Client: The target is the 3-hydroxyacyl-[acyl-carrier-protein] dehydratase FabZ from Bacteroidota: MEVYIPEFMIFPVDDILSLIPQQPPFVMVSKLLQADELNARSSFLICMDNVLVKNNTFQEAGLLENMAQTAALWAGYMAKEENRPVSVAYIGAIKNLEIYKLPIINDELITEITIENQIFGMTVFSGRVWHDKNLLAQCEMKVFISNKQDTM

The starting design is a 72-residue minibinder: MSRRRYEVEIVGVDPPPTTPEEAERQRRKALRVGKEALAADDPDGKSVAVLARLAPGEPGKGYEYFRRRRIN

Modelled complex:
Amino acid sequence: MEVYIPEFMIFPVDDILSLIPQQPPFVMVSKLLQADELNARSSFLICMDNVLVKNNTFQEAGLLENMAQTAALWAGYMAKEENRPVSVAYIGAIKNLEIYKLPIINDELITEITIENQIFGMTVFSGRVWHDKNLLAQCEMKVFISNKQDTM
Amino acid sequence: MSRRRYEVEIVGVDPPPTTPEEAERQRRKALRVGKEALAADDPDGKSVAVLARLAPGEPGKGYEYFRRRRIN
Repeated sequence: MEVYIPEFMIFPVDDILSLIPQQPPFVMVSKLLQADELNARSSFLICMDNVLVKNNTFQEAGLLENMAQTAALWAGYMAKEENRPVSVAYIGAIKNLEIYKLPIINDELITEITIENQIFGMTVFSGRVWHDKNLLAQCEMKVFISNKQDTM
Repeated sequence: MSRRRYEVEIVGVDPPPTTPEEAERQRRKALRVGKEALAADDPDGKSVAVLARLAPGEPGKGYEYFRRRRIN
């Protein structure tokens, strides 16, 4: 008799490329630290050669990518838990973007997203980016999942 | 730096590439646009910033482009 071992992810997940559609050099997450049906938390180490770093400083577009890619990590986690392929998503809107401070190289960011609403291939989430307990940025995003079967 | 508030507008979306060659062209464009946006010392946010989405070479994937504008 074979012992059943559940196929769920062990946090932290380091192999994040299997969970998201983004590829180098446009990857702005390092690890998935935690995820459940409504939340995800990621970490991200800002390296000197990152494409969104200017003058040793990670720029606004990077913070947006970091939040969006943390949501992508959530979606990839949910897809793996449900034994589905990872889907492509497009950002339809970004609202209430506030940035308090830009981080620098070698900072490690902690990003939290919360699923606010999800219907008909649309997901609305809020995101917050932290470094060392200081809030750096926050926004709300609406993303749409591209389903290959939609084009039949 | 003090709190900065932004409006964000999606200003373009690449069509899904149909060949690996088109996917690679889109990736190079996204990199160029992103580098140009970073170089354009534009604190009011009129430059285009890239939110990259896709692995090169897969049909149905493309890049989105947005502009952000500071409102305070």

How does it sit?

Consultant: All structures and binding effects here are computed, not measured. The binder's opening loop and first strand run along target residues Leu97 to Tyr100. Its helix rests Leu31 on target Phe26 and Leu38 on target Leu52, while its other strands meet target Leu64, Glu65, Tyr90 and Ile91.

Client: What does Phe66→Arg do in the third strand?

Consultant: The mutant is predicted to bind far more weakly. Phe66 lies against target Leu64, and with arginine no reliable pose emerges. A charge probably suits this hydrophobic patch poorly.

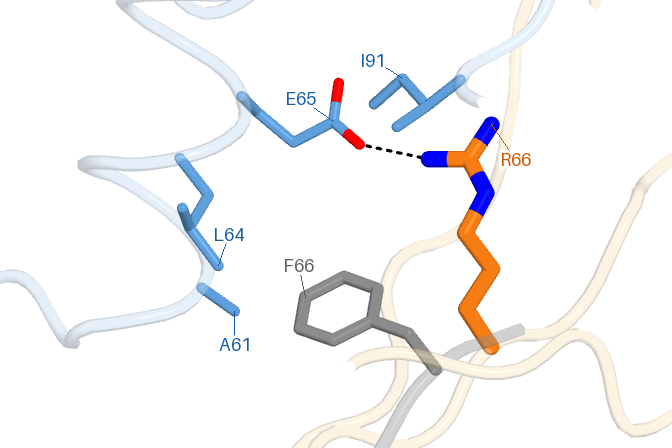
Phe66→Arg, with the old side chain gray, the new one orange, and target residues including Leu64 and Ile91 blue. Here and below, any dashes link polar atoms that lie close in one sampled model; the text counts only contacts that most of the models share.

Client: And Val8→Ile, in the first strand?

Consultant: Predicted binding is weaker. Both side chains meet target Ile94 and Leu97, but binder Arg53 loses target Ile91 and its salt bridge to target Glu65. The extra bulk may nudge the sheet, at a cost that new contacts elsewhere don't repay.

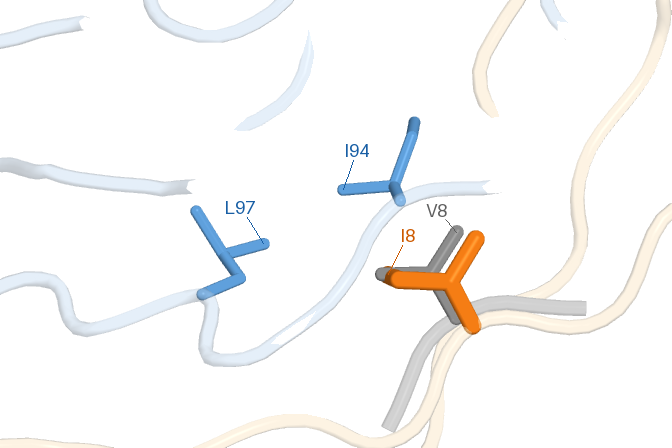
Val8→Ile beside target Ile94 and Leu97.

Client: What about Asp41→Gln + Arg53→Tyr + Gly62→Glu?

Consultant: It is predicted to bind much more weakly, with no dependable placement. Of these positions, only second-strand Arg53 has steady contacts, with target Glu65 and Ile91, but any of the mutations could be responsible.

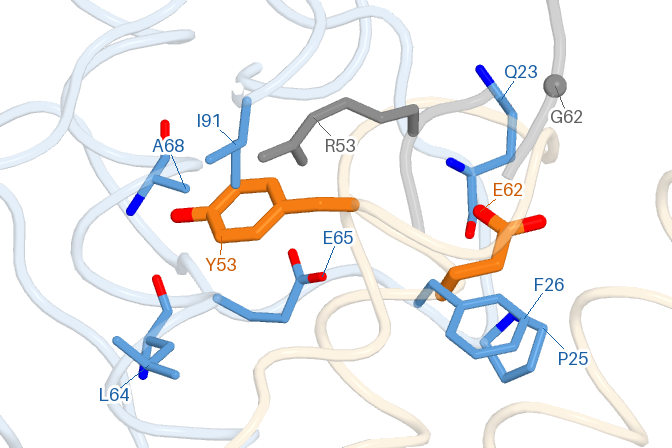
Arg53→Tyr + Gly62→Glu overlaid on the parent pose, near target Phe26, Glu65 and Ile91.

Client: Leu51→Gly, in the second strand?

Consultant: Expect far weaker binding. Leu51 only grazes target Ala61, so contacts hardly explain why the pose becomes uncertain. Flexible glycine may destabilize the strand.

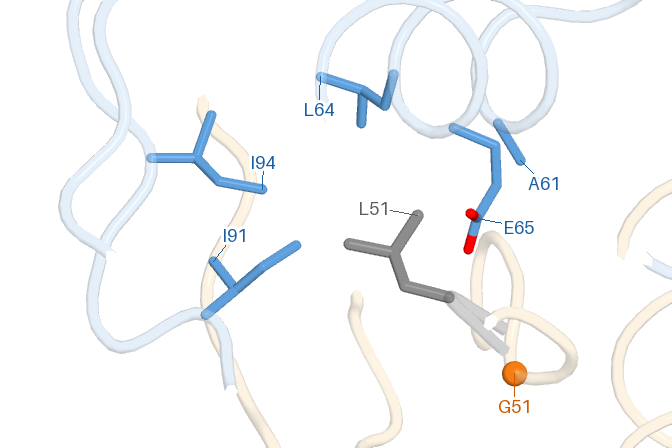
Leu51→Gly overlaid on the parent pose, near target Ala61 and Glu65.

Client: How does Arg5→Ala + Leu51→Ile + Leu54→Ala fare?

Consultant: It is predicted to bind more tightly and becomes the parent sequence. Ile51 settles against target Glu65 and Ile91, and binder Met1 reaches target Tyr100. Both loop alanines touch the target only lightly, and binder Arg53 loses its salt bridge. No single mutation can take the credit.

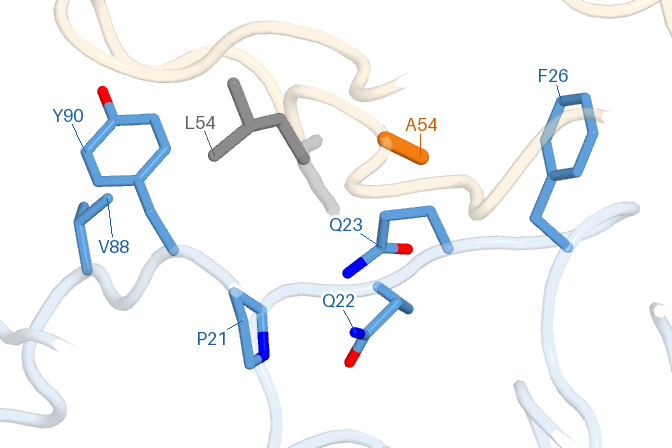
Leu54→Ala near target Pro21, Gln22 and Gln23.

Client: Arg27→Lys + Leu31→Glu + Leu38→Ser, all in the helix?

Consultant: This mutant is predicted to bind far more weakly. Ser38 gives up leucine's packing against target Leu52 and Gln59 and the backbone hydrogen bond to target Lys54. Glu31 puts a charge against nonpolar target Pro25 and Phe26, which Lys27 fails to reach. Lost hydrophobic cover is a plausible cause.

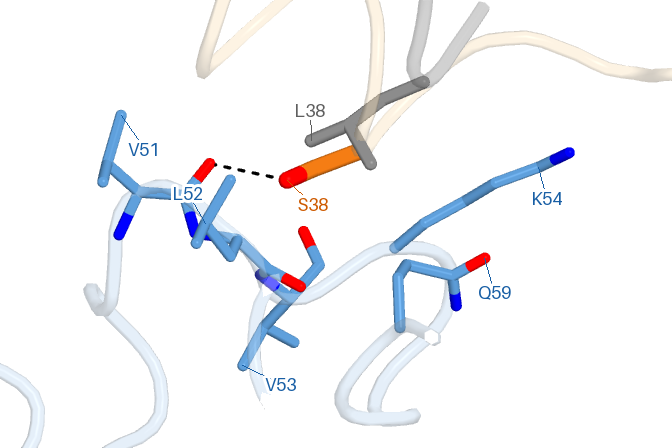
Leu38→Ser beside target Leu52, Lys54 and Gln59.

Client: And Ala5→Ile + Leu31→Lys + Gly62→Ile?

Consultant: Modelled binding is much weaker, and the pose is unresolved. Loop Ala5 and strand Gly62 offer little contact, whereas Leu31 covers target Phe26. A charge at 31 is again suspect, though crowding at 62 could also matter.

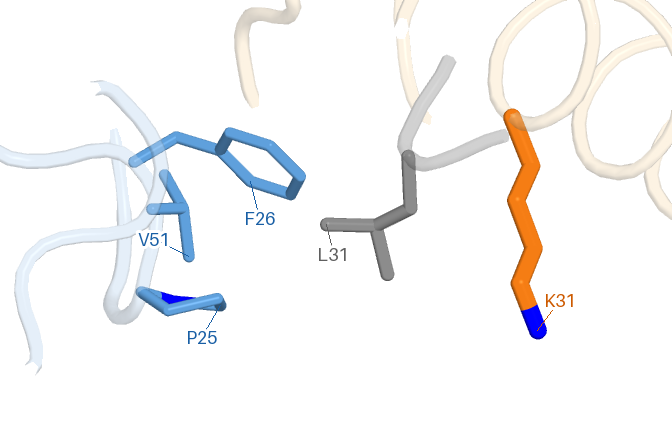
Leu31→Lys beside target Pro25 and Phe26.

Client: What happens with Val13→Tyr + Ala52→Ile + Ala54→Phe?

Consultant: It is predicted to bind far more weakly, without a credible pose. In the parent sequence's strands, Val13 meets target Tyr90, and Ala52 meets target Phe26 and Glu65. All three side chains grow, so crowding seems likely.

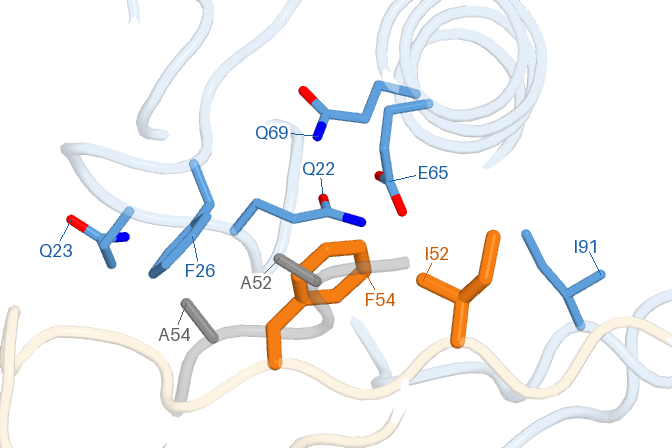
Ala52→Ile + Ala54→Phe near target Gln22, Phe26 and Glu65.

Client: Gly34→Val, in the helix?

Consultant: Tighter binding is predicted, making this the parent sequence. Valine brushes target Phe26, Val51 and Leu52, where glycine has no lasting contact. The pose shifts: binder Lys61 gains target Tyr90 and binder Arg68 gains target Glu60, while binder Ile51 and Ala52 release target Glu65. Valine may fill a hydrophobic gap and reseat the binder.

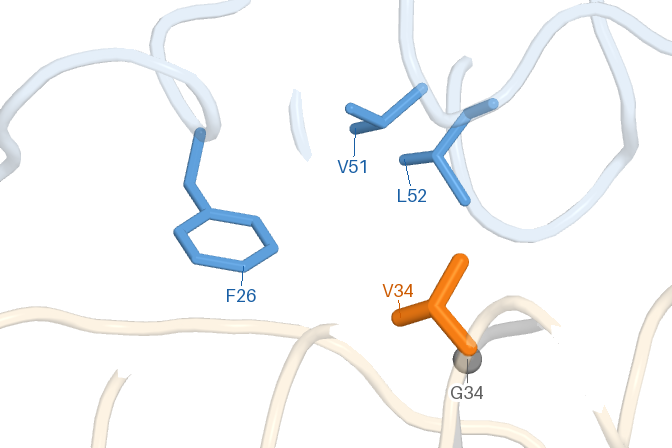
Gly34→Val facing target Phe26, Val51 and Leu52.

Client: Lys61→Ile + Glu64→Phe + Arg68→Asn, in and beside the third strand?

Consultant: The mutant is predicted to bind much more weakly. The binder moves, and position 61 keeps just a trace of its contact with target Val88 to Tyr90. Position 64 loses target Tyr90 and Ile91, and position 68 its salt bridge to target Glu60. This whole edge appears to loosen.

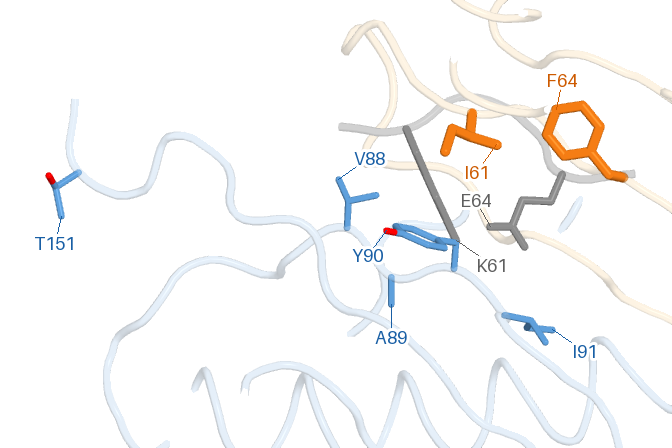
Lys61→Ile + Glu64→Phe near target Val88, Tyr90 and Ile91.

Client: How about Arg3→Gly + Pro16→Glu + Arg53→Asn?

Consultant: Predicted binding is about the same, so the parent sequence stays. Gly3 forfeits a salt bridge to target Glu98, Asn53 eases off target Gln23, and loop Glu16 skims target Tyr90. New packing of binder Val13 on that tyrosine may compensate.

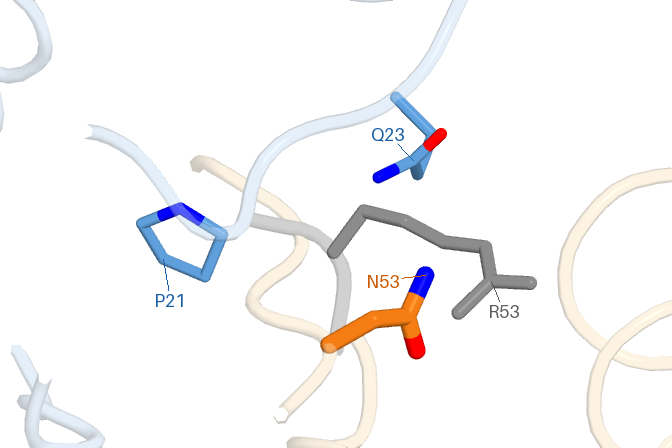
Arg53→Asn near target Pro21 and Gln23, with the old binder overlaid on the new pose.

Client: Pro16→Thr + Pro59→Trp + Glu64→Met?

Consultant: Computed binding hardly changes, and the mutant isn't kept. The two loop positions make little contact either way. Met64 still lies on target Tyr90 and Ile91 without glutamate's hydrogen bond, suggesting that packing matters more here.

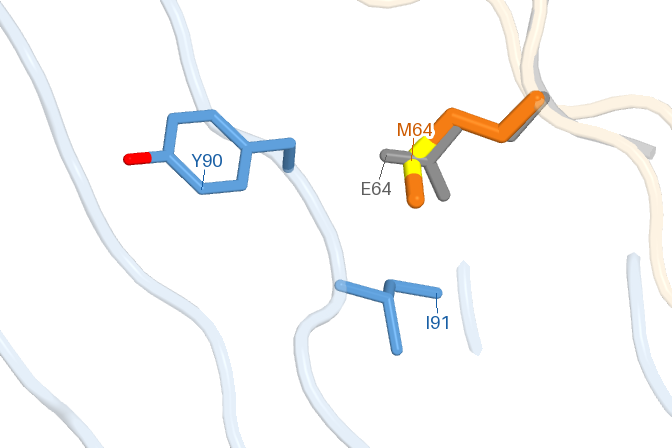
Glu64→Met beside target Tyr90 and Ile91.

Client: And Ile51→Leu + Lys61→Pro + Arg68→Leu?

Consultant: It is predicted to bind more tightly and takes over as the parent sequence. Position 51 goes from grazing target Gln22 to a backbone hydrogen bond with target Glu65. Pro61 leaves target Val88 to Tyr90. Leu68 loses the salt bridge but stays against target Glu60 and adds target Leu97. That hydrophobic contact may help, though its effect isn't isolated.

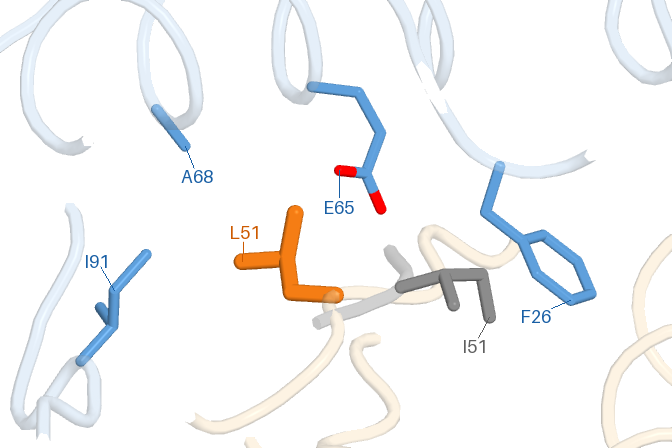
Ile51→Leu near target Glu65 and Ile91.

Client: Arg27→Tyr, in the helix?

Consultant: Binding is predicted to stay level, so arginine remains. Tyrosine turns a glancing touch on target Phe26 into packing against target Pro25 and Phe26, with no apparent benefit.

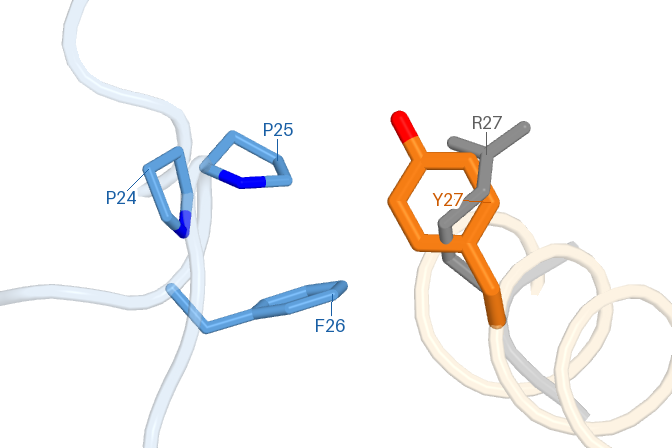
Arg27→Tyr beside target Pro25 and Phe26.

Client: What does Ala54→Phe do alone?

Consultant: It leaves predicted binding essentially unchanged and isn't carried forward. This loop residue swaps target Val88 for target Pro21. That tolerance hints that Tyr13 or Ile52 drives the earlier loss, although the parent sequence now differs.

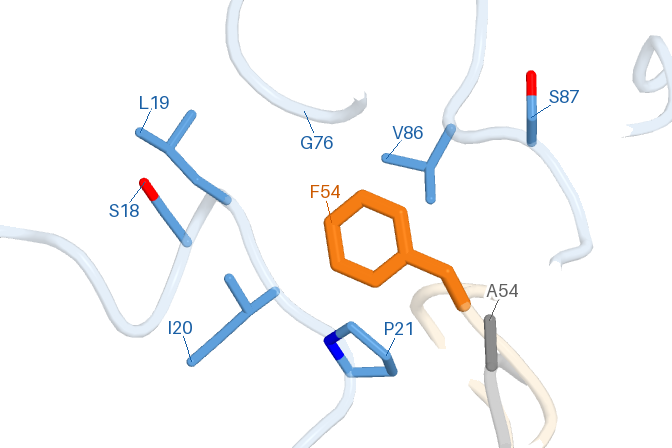
Ala54→Phe near target Pro21 and Val86.

Client: Met1→Arg + Arg3→Leu + Tyr6→Asn, near the N-terminus?

Consultant: This one is predicted to bind more weakly. Arg1 loses target Ile99 to Lys101, and Leu3 cannot form the salt bridge to target Glu98. Asn6 keeps its backbone pairing with target Leu97 but loses target Glu60 and Ile99. Thinner packing probably outweighs a new salt bridge from binder Arg70 to target Glu60.

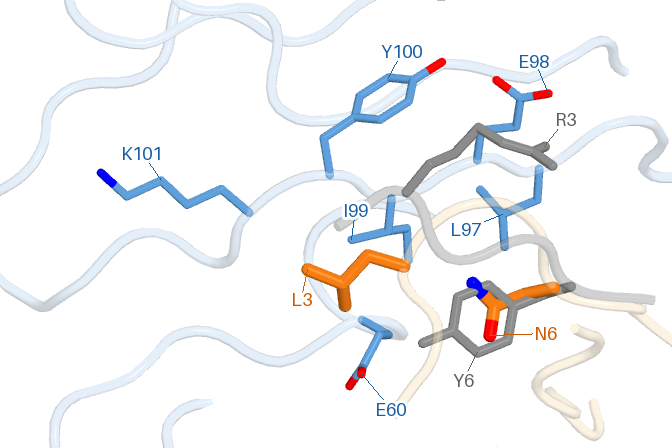
Arg3→Leu + Tyr6→Asn near target Glu60, Leu97 and Tyr100.

Client: Arg4→His + Ile10→Ala + Phe66→Met?

Consultant: Expected binding is about equal, and the parent sequence stands. His4 drops a salt bridge to target Glu60 but keeps its backbone bond to target Ile99. First-strand Ala10 loses target Gly92. Met66 loses target Ile94 yet holds target Ile91, so another hydrophobic side chain seems acceptable there.

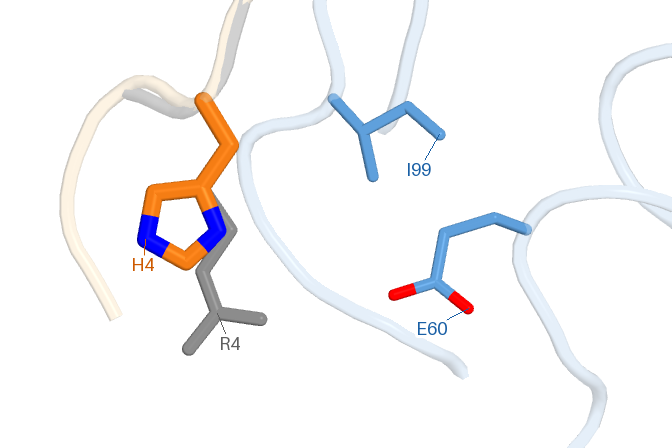
Arg4→His beside target Glu60 and Ile99.

Client: Which design comes out best?

Consultant: The one carrying Arg5→Ala + Gly34→Val + Leu54→Ala + Lys61→Pro + Arg68→Leu, with position 51 back to leucine. Its interface is confidently modelled, and it is predicted to bind far more tightly than the start: MSRRAYEVEIVGVDPPPTTPEEAERQRRKALRVVKEALAADDPDGKSVAVLARAAPGEPGPGYEYFRLRRIN

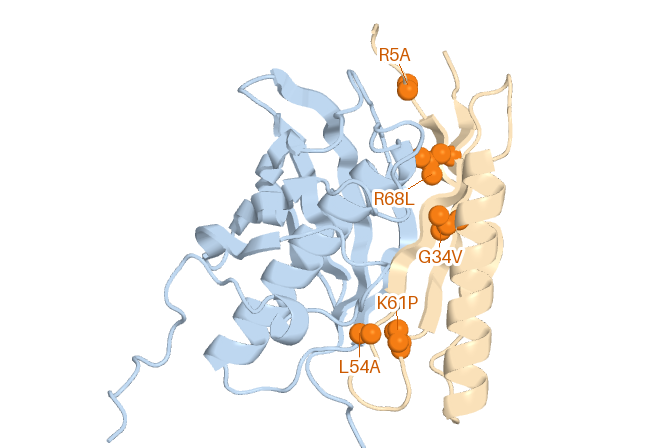
The final complex, with the target pale blue, the binder pale orange, and side chains that differ from the start as orange spheres.

Client: So what does this target want from a binder?

Consultant: The predictions favor backbone pairing with target Leu97 and Ile99, supported by binder Tyr6 and by valine rather than isoleucine at 8. On the helix, they favor hydrophobic Leu31, Val34 and Leu38 over target Phe26 and Leu52. On the third strand, they favor glutamate or methionine at 64 and phenylalanine or methionine at 66, all against target Ile91, and perhaps leucine at 68. Individual salt bridges seem dispensable.

They argue against arginine at binder position 66 and glycine at 51. Less certainly, since these mutations come in groups, they disfavor a charge at 31, small polar residues at 6 and 38, and added bulk at 13, 52 or 62.